Residue replacements in a minibinder against a DUF469 protein

The target was a DUF469 domain-containing protein from Bacteroidales.

Target sequence: MKKRLRKKLHRGEFRELGFSFDAKFKTDTEMQVVEAWLQELASLLNSHSLEMGGGWNSNVCGGFITRERGSVTPEEQDIVRKWFDEHGQNLESITVGELKDAWYGW

Starting minibinder: QSLKERAEYTVEKAAEENPKLGELFSKLVKLLIEKGLEKALRRYAKFFAYLIKEHPERLEESLKGAIELVKKVPDGEEDKKFIASYFVASVNQ

Structure prediction before any mutation:
């Protein structure tokens, strides 16, 4: 029953597509720089009605970018990908995942 | 679409990996509810669903860090600031 309901909720307008990112900062990056980067990312997301859940540890940061109701679009993913490219001077690496449903369809 | 159902789903998935992880996530969920951080709860549940799938080795540390961070959040703090200001790190070691 729960499984059948979850499958039903995946379809059509009930899908909640989002995408992941995984950022690794250069070894000597100060915590203030990482925090500023995250605050700027959050501001960009907010300006597009997007949100994220995530965390960071030392020089590694990861998150999942979503919309409160509905899906992130490929265009919005590209906007964020471009932002990473433009603000990646302190990054050792950045990986952006494909659009996926956060709850189902793994 | 119930926030409770989505949080329970993520706890179930974490517990399948390790019962200790399910316990930690349940503690995080309880703390977020107690602080009235409903949007943060949704976002954390989504983030941990991603971690379970993509980086299960980071789950325990990330959950412990999130719990400690949420304990420090003042009552009534805005969810938006929480995302920007309270992302967890044990980075300070």
């Amino acid at each position: 029953m729960k499984k059948r309901l979850r499958k039903k909720l995946h379809r059509g307008e009930f899908r909640e597509l989002g995408f992941s990112f995984d950022a690794k900062f250069k070894t000597d990056t100060e915590m203030q720089v990482v925090e500023a980067w995250l605050q700027e990312l959050a501001s960009l997301l907010n300006s597009h009605s997007l949100e994220m859940g995530g965390g960071w540890n030392s020089n590694v940061c990861g998150g999942f970018i979503t919309r409160e109701r509905g899906s992130v679009t490929p265009e919005e993913q590209d906007i964020v990908r471009k932002w990473f490219d433009e603000h990646g001077q302190n990054l050792e690496s950045i990986t952006v995942g494909e659009l996926k449903d956060a709850w189902y369809g793994w | 679409q119930s926030l409770k159902e989505r949080a329970e789903y993520t706890v179930e998935k974490a517990a399948e990996e390790n019962p200790k992880l399910g316990e930690l996530f349940s503690k995080l969920v309880k703390l977020l509810i107690e602080k009235g951080l409903e949007k943060a709860l949704r976002r954390y549940a989504k983030f941990f669903a991603y971690l379970i799938k993509e980086h299960p080795e980071r789950l325990e540390e990330s959950l412990k860090g999130a719990i400690e961070l949420v304990k420090k959040v003042p009552d009534g703090e805005e969810d938006k600031k929480f995302i920007a200001s309270y992302f967890v790190a044990s980075v300070n070691q």

All structures and outcomes here came from computer predictions, not from experiments.

1. The first variant made the replacements p.Tyr9Lys + p.Phe47Leu in the binder's first and third helices. The starting design had no reliable placement on the target, so neither original residue had contacts to report. The pair was predicted to be detrimental to binding and was dropped. Losing two aromatic rings may have removed useful packing surface, but no dependable structure supported that guess.

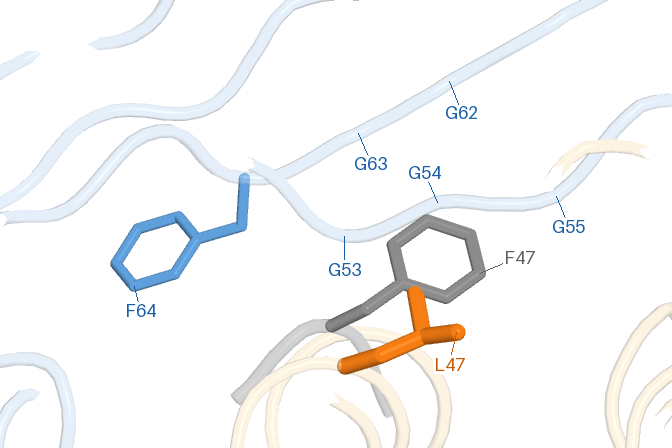
The p.Phe47Leu site near target Gly53 to Gly55 and Phe64, with the old side chain gray, the new one orange and target residues blue. Only one of the repeated predictions is pictured each time, with dashes for its possible hydrogen bonds; the text counts only contacts that most of the models share.

2. The replacements p.Arg6Asn + p.Tyr50Glu took a positive charge from helix 1 and put an acid in place of a ring in helix 3, both at sites without established partners. The computed result was a loss relative to the starting design, which remained the current lead. The variant's placement was also uncertain, leaving the cause open.

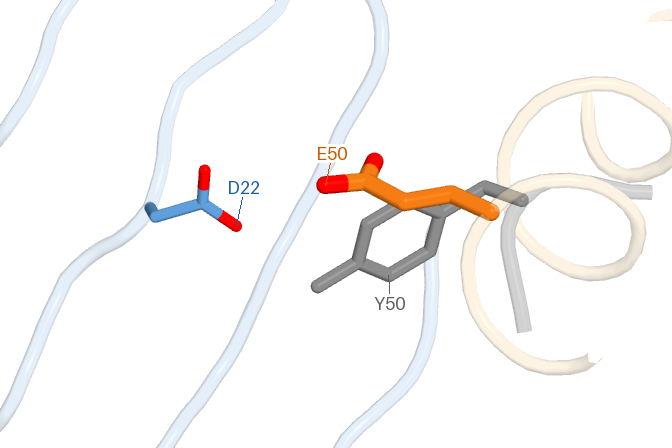
The p.Tyr50Glu site and target Asp22, with the old binder laid onto the new pose.

3. Next, p.Tyr9Phe + p.Phe47Glu + p.Ala49Tyr removed a hydroxyl from helix 1 and gave helix 3 an acid and a bulky ring. The original contacts were again unknown. The complex was predicted to form less readily, and the set was discarded. With no trustworthy pose, the three effects could not be separated.

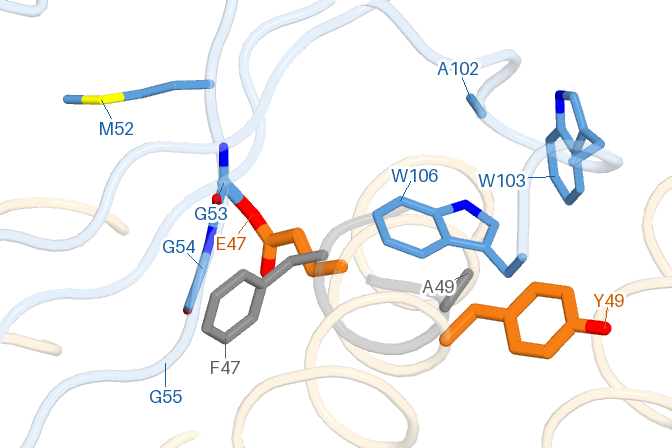
The p.Phe47Glu + p.Ala49Tyr sites with target Met52 to Gly55, Trp103 and Trp106.

4. The variant p.Arg42Gln + p.Glu61Arg + p.Ala84Met neutralized a charge in helix 3, reversed one in helix 4 and enlarged a loop residue, none with known partners. Binding was expected to go down, so the starting design stayed. No settled complex emerged to explain why.

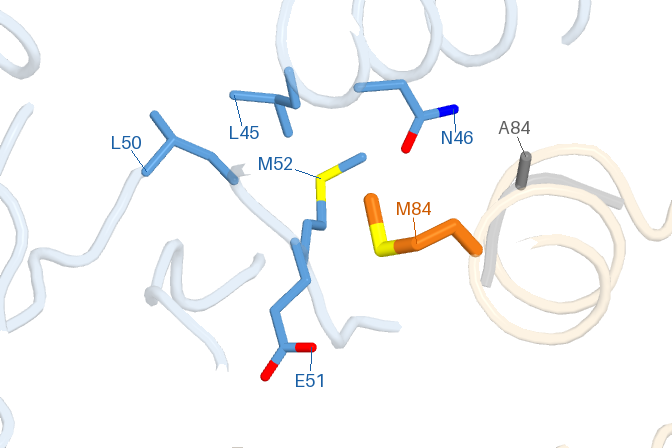
The p.Ala84Met site near target Leu45, Asn46 and Met52, with the old binder superimposed on the new pose.

5. In p.Gln1Phe + p.Lys13Glu, the binder's first residue became aromatic and a helix 1 charge was reversed, again without prior contacts as a guide. Predicted engagement with the target remained about steady. The binder still lacked a definite position, and neither replacement was kept.

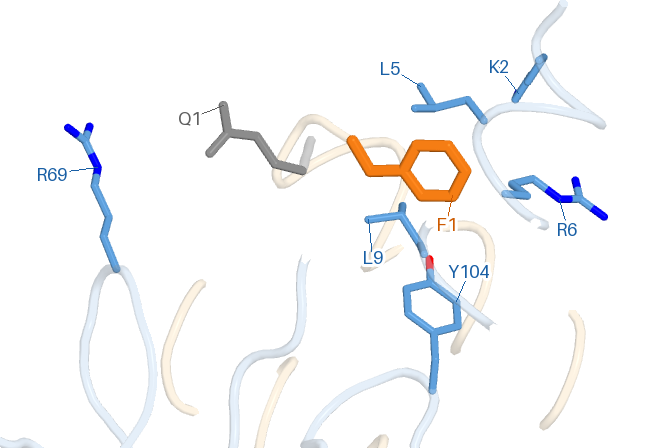
The p.Gln1Phe site with target Leu5, Arg6, Leu9 and Tyr104.

6. The pair p.Lys46Gln + p.Ala89Leu removed a positive charge from helix 3 and added hydrophobic bulk to the binder's strand, both still unplaced against the target. Predicted affinity fell, and the pair was set aside. The modelled complex was too uncertain to suggest a reason.

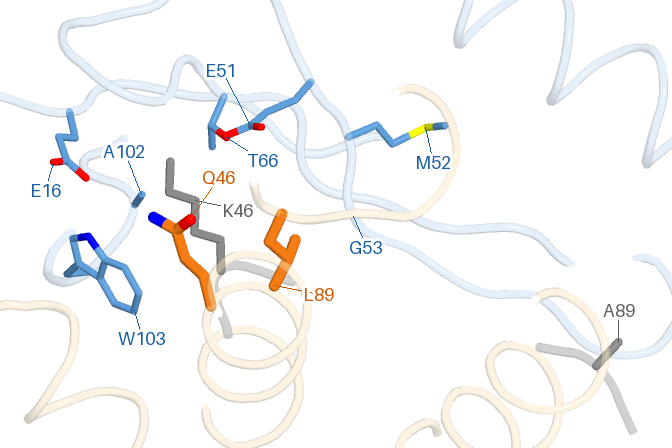
The p.Lys46Gln + p.Ala89Leu sites with target Glu16, Glu51, Met52 and Trp103.

7. With p.Lys46Arg + p.Ser90Ile, helix 3 kept its charge while a small polar residue just past the strand became branched and hydrophobic. Neither original had assignable contacts. The combination was predicted to harm binding and was not retained. It too gave no interpretable interface.

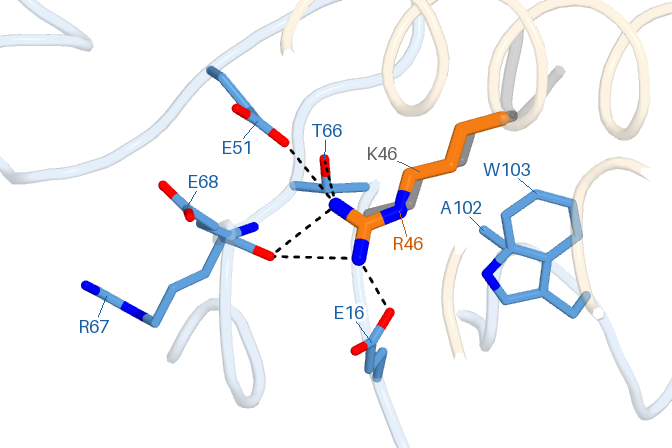
The p.Lys46Arg site among target Glu16, Glu51, Thr66 and Trp103.

8. The variant p.Arg43Met + p.Ser90Tyr exchanged a helix 3 charge for a flexible hydrophobic chain and put a ring after the strand, at positions with no defined partners. The result was a predicted gain, and this variant became the current lead. The binder now took a credible pose, with Met43 resting against target Glu51 and Met52, while its Tyr90 made no consistent contact. Nonpolar packing by Met43 plausibly helped seat the helix, although neither replacement was tested alone.

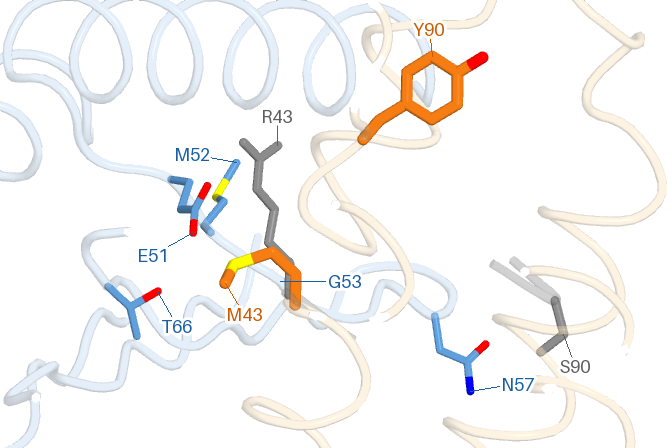
The p.Arg43Met + p.Ser90Tyr sites with target Glu51, Met52 and Asn57.

9. Three aromatic positions changed in p.Phe47Tyr + p.Tyr50His + p.Tyr86Phe. In helix 3, Phe47 had covered target Gly53, Gly54 and Gly63, and Tyr50 had lain against target Ser20 and Phe64, hydrogen bonding to the serine. Strand residue Tyr86 had touched target Met52. The complex was predicted to form more readily, and all three were carried forward. In a shifted pose, Tyr47 also reached target Gly62, His50 kept the packing without the hydrogen bond, and binder Phe87 took over target Met52 from position 86. Glycines leave backbone exposed, which probably suits a broad, flat ring, but the gain belonged to the whole set.

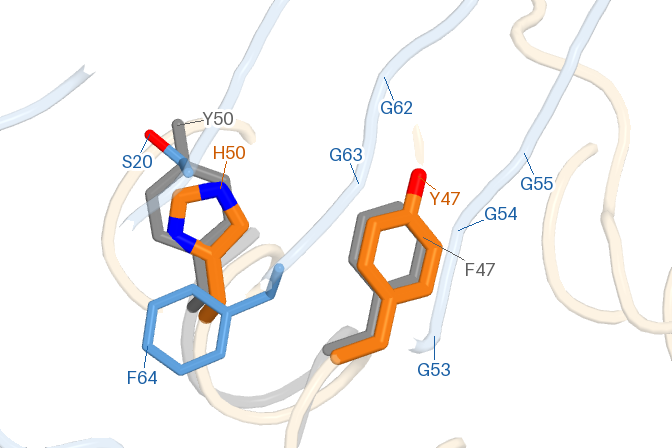
The p.Phe47Tyr + p.Tyr50His sites with target Ser20, Gly53, Gly54, Gly62 and Phe64.

10. Before p.Arg42Lys + p.Ala84Ile, helix 3 residue Arg42 had formed salt bridges with target Glu51 and Glu68, and loop residue Ala84 had grazed target Gln39 and Ala42. Computed binding went down, so the current lead stood. Lys42 paired with target Glu16 and the Glu68 backbone instead, and Ile84 found no stable partner. Binder Phe86 and Tyr90 gained packing, but Tyr9 lost target Trp106. Lysine may have spanned neighbouring acids less well than arginine's wider charged group, or isoleucine may have fitted the loop poorly.

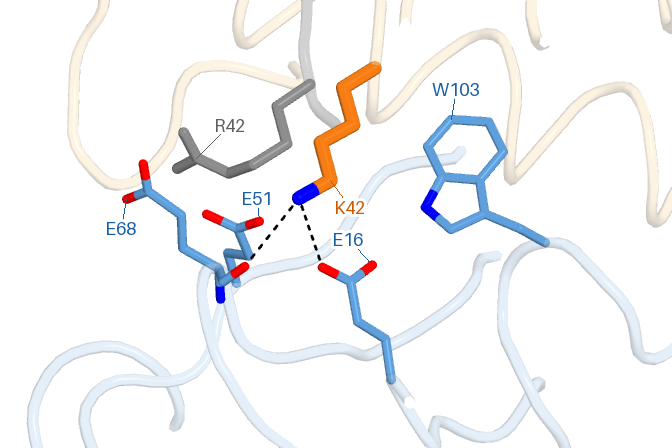
The p.Arg42Lys site with target Glu16, Glu51 and Glu68.

11. The set p.Glu12Gln + p.His55Arg + p.Ala89Lys altered peripheral positions. Glu12 in helix 1 and His55 in a loop had no lasting contacts, and strand residue Ala89 only brushed target Trp56. Predicted engagement intensified, making this the current lead. Arg55 formed a salt bridge with target Asp22 and Lys89 lay against target Trp56, while Gln12 stayed free. The new charge pair and the packing of a long chain on tryptophan probably outweighed binder Phe87's lost contacts with target Met52 and Gly55.

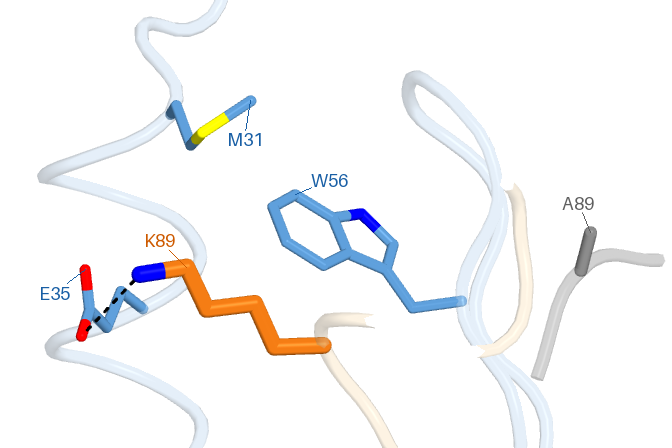
The p.Ala89Lys site near target Met31, Glu35 and Trp56, with the old binder laid onto the new pose.

12. The replacements p.Ser85Asn + p.Phe87Val + p.Asn92Asp fell in the strand and following loop, where the originals had lightly touched target Ala42, Gly54 and Asn57, respectively. Modelled affinity fell, and the set was dropped. Asn85 and Asp92 held no contacts, Val87 skimmed target Gly55 and Trp56, and binder Tyr47 lost target Gly62. These lightly engaged residues may have helped position the rest of the interface.

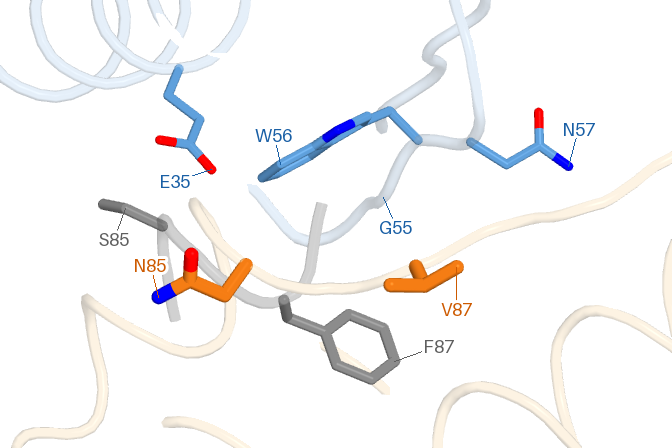
The p.Ser85Asn + p.Phe87Val sites with target Glu35 and Gly55 to Asn57, the old binder overlaid on the new pose.

13. The variant p.Gln12Glu + p.Tyr47Asp restored an acid at a noncontacting position and replaced the ring covering target Gly53, Gly54, Gly62, Gly63 and Phe64. It was predicted to be severely detrimental and was rejected. The binder no longer had a reliable pose. Because earlier leads had docked with Glu12, Asp47 was the likelier cause: a short, charged side chain covers little surface and is costly to bury.

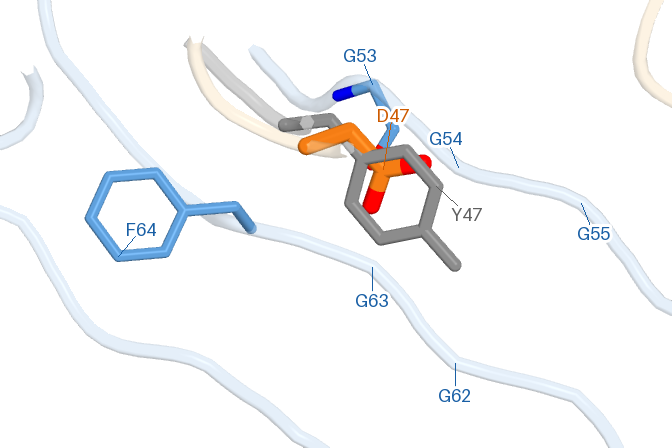
The p.Tyr47Asp site with target Gly53 to Gly55 and Gly62 to Phe64.

14. In p.Lys13Glu + p.Val91His, the helix 1 lysine had leaned on target Trp106, whereas the loop valine had no regular partner. The prediction was a loss relative to the current lead, which was retained. Neither new residue engaged the target. Binder Tyr9 and Ala49 also lost target Trp106 and Tyr47 lost target Gly62, though Phe87 gained target Gly55. The same charge reversal had appeared in the neutral fifth variant, so any value in Lys13 probably depended on the binder already being seated beside the tryptophan.

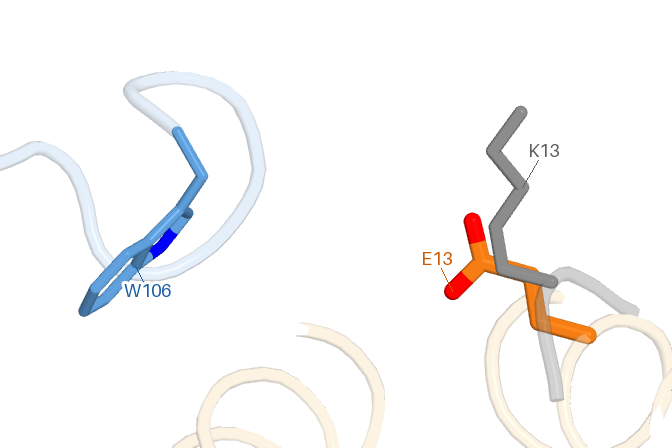
The p.Lys13Glu site with target Trp106.

15. The pair p.Tyr47Lys + p.Phe87Arg put positive charges in place of two rings, one spread over the target's glycine patch and Phe64, the other just reaching target Gly54. The complex was predicted to form far less readily, and both were discarded. No dependable pose remained. Together with variant 13, this suggested that the patch tolerated neither charge at binder position 47, although Arg87 may have contributed.

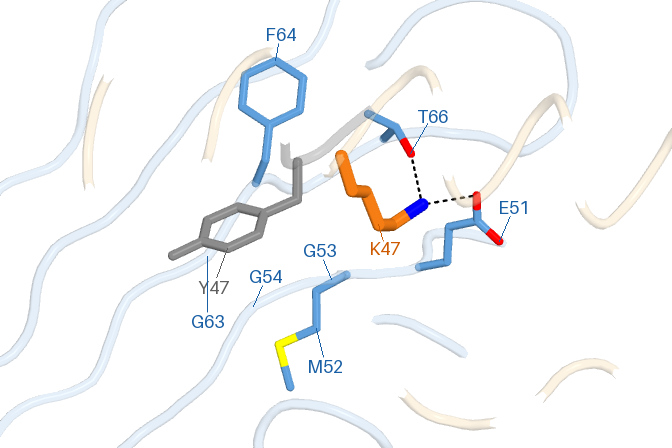
The p.Tyr47Lys site with target Glu51, Gly53, Gly54, Gly63 and Phe64.

16. Next came p.Lys46Arg + p.Arg55Glu + p.Glu61Ala. Lys46 had bridged target Glu16 and Glu51, packed against Thr66, Ala102 and Trp103, and bonded to the Arg67 backbone. Arg55 had paired with target Asp22, and Glu61 had hydrogen bonded to target Asn57. Binding was expected to go down sharply, and none was kept. Arg46 preserved the lysine's contacts and added hydrogen bonds, but Glu55 faced the like charge of target Asp22. Ala61 lost its bond, as did binder Lys53 with the target Tyr104 backbone. Repulsion was the most evident explanation, though Arg46 had also appeared in the seventh variant's loss.

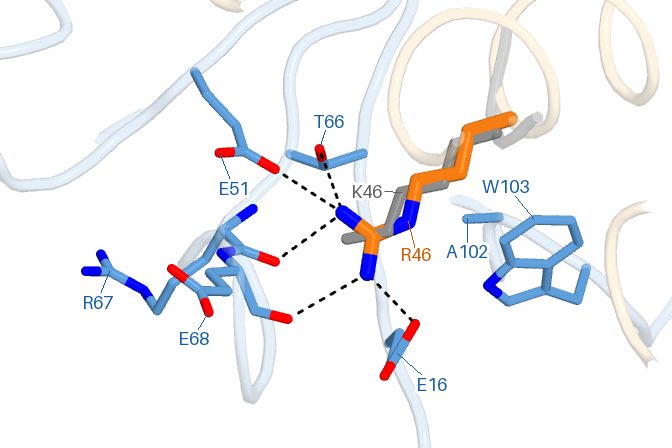
The p.Lys46Arg site with target Glu16, Glu51 and Thr66 to Glu68.

17. The variant p.Arg42His + p.Lys46His + p.Phe86Tyr replaced the two basic residues that had paired with target Glu16, Glu51 and Glu68, plus a strand residue without steady contact. Predicted engagement faded greatly, leaving the current lead in place. The binder adopted a different pose, with His42 against target Trp103 and Trp106, His46 against residues including target Phe64 and Lys100, and Tyr86 unengaged. Histidine is shorter and mostly uncharged, so it probably could not hold the acidic cluster.

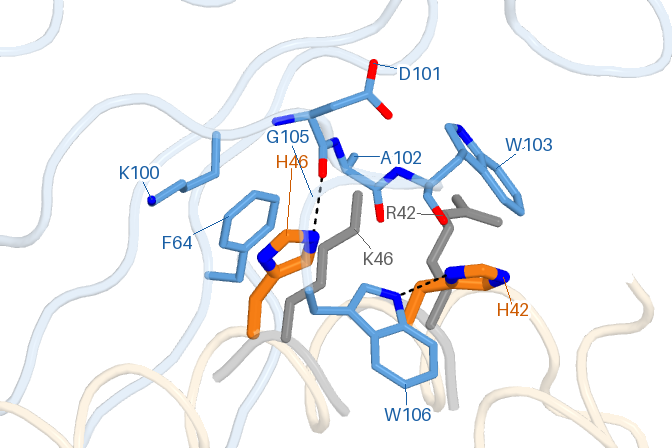
The p.Arg42His + p.Lys46His sites near target Phe64, Trp103 and Trp106, with the old binder superimposed on the new pose.

18. Both replacements in p.Leu32Met + p.Ala49Leu were hydrophobic. Leu32 in helix 2 had no consistent target contact, and Ala49 in helix 3 had touched target Trp106. Predicted affinity rose greatly, and this became the current lead. Leu49 packed against target Trp103, while Met32 remained unengaged. Binder Tyr47 reached target Gly55, and Ala84 gained packing with target Asn46 and a backbone hydrogen bond with Met52. Some polar contacts went, including binder Arg42's salt bridge to target Glu51. The larger leucine probably improved the fit beside the tryptophan, though Met32 could have helped indirectly.

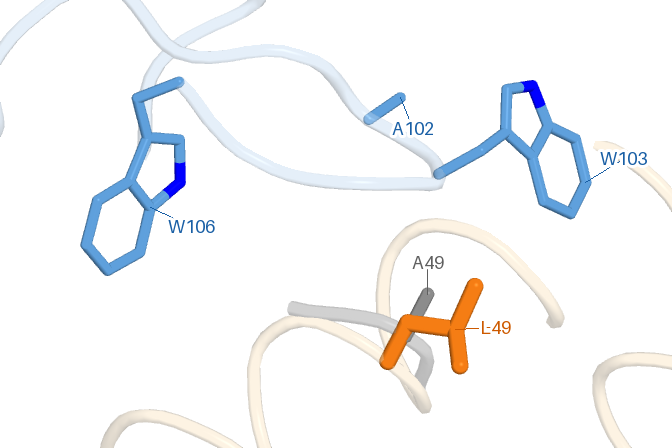
The p.Ala49Leu site with target Ala102, Trp103 and Trp106.

19. Before p.Tyr9Arg + p.Arg42Lys + p.Arg58Trp, Tyr9 had bonded to the target Trp103 backbone and packed against Tyr104. Arg42 had grazed target Trp103, and helix 4 residue Arg58 had brushed target Asp22 and Val60. The set was predicted to be strongly detrimental and was dropped. Arg9 kept the tyrosine's contacts, Lys42 paired with target Glu16, and Trp58 settled on target Gly55. Binder Tyr47 gained a backbone hydrogen bond but lost its packing with target Gly55, Gly63 and Phe64. The tryptophan may have crowded it off the patch, a cost that new contacts elsewhere apparently did not repay.

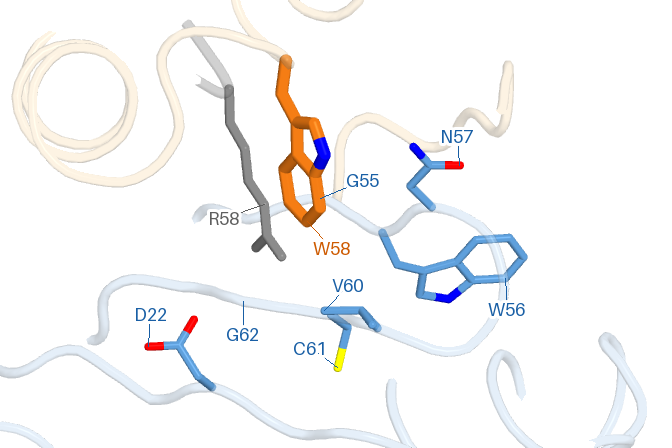
The p.Arg58Trp site with target Asp22, Gly55, Trp56 and Val60.

The best design overall was variant 18, predicted to bind far better than the start: QSLKERAEYTVQKAAEENPKLGELFSKLVKLMIEKGLEKALRMYAKYFLHLIKERPERLEESLKGAIELVKKVPDGEEDKKFIASFFVKYVNQ

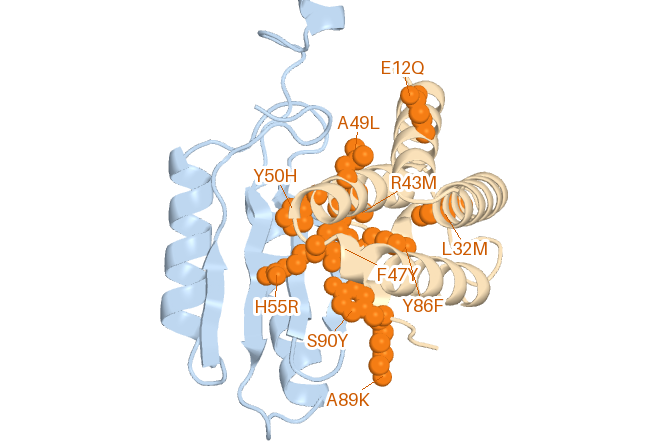
The whole final complex, with the target pale blue, the binder pale orange and side chains that differ from the start as orange spheres.

The predictions favored a binder whose third helix matched several kinds of target surface. An aromatic ring at position 47, tyrosine in the best design, covered the glycine-rich strands and Phe64. Lys46 joined target Glu16 and Glu51. Hydrophobic Met43 and Leu49 met target Met52 and Trp103, respectively, and the His50 ring lay on target Ser20 and Phe64. Around this core, binder Arg6, Glu54 and Arg55 complemented target Glu16, Lys100 and Asp22, while Tyr9 packed against target Tyr104. Binder residues 84 to 90 paired backbone to backbone with target Met52, Gly54 and Trp56, with Phe87 reaching target Phe21 and Leu38 and Lys89 lying on Trp56.

The predictions disfavored variants with a charge at binder position 47, an acid at 55, histidines at 42 and 46, lysine at 42, or a bulky ring at 58. Because replacements always came in groups, these preferences for individual side chains remained inferences.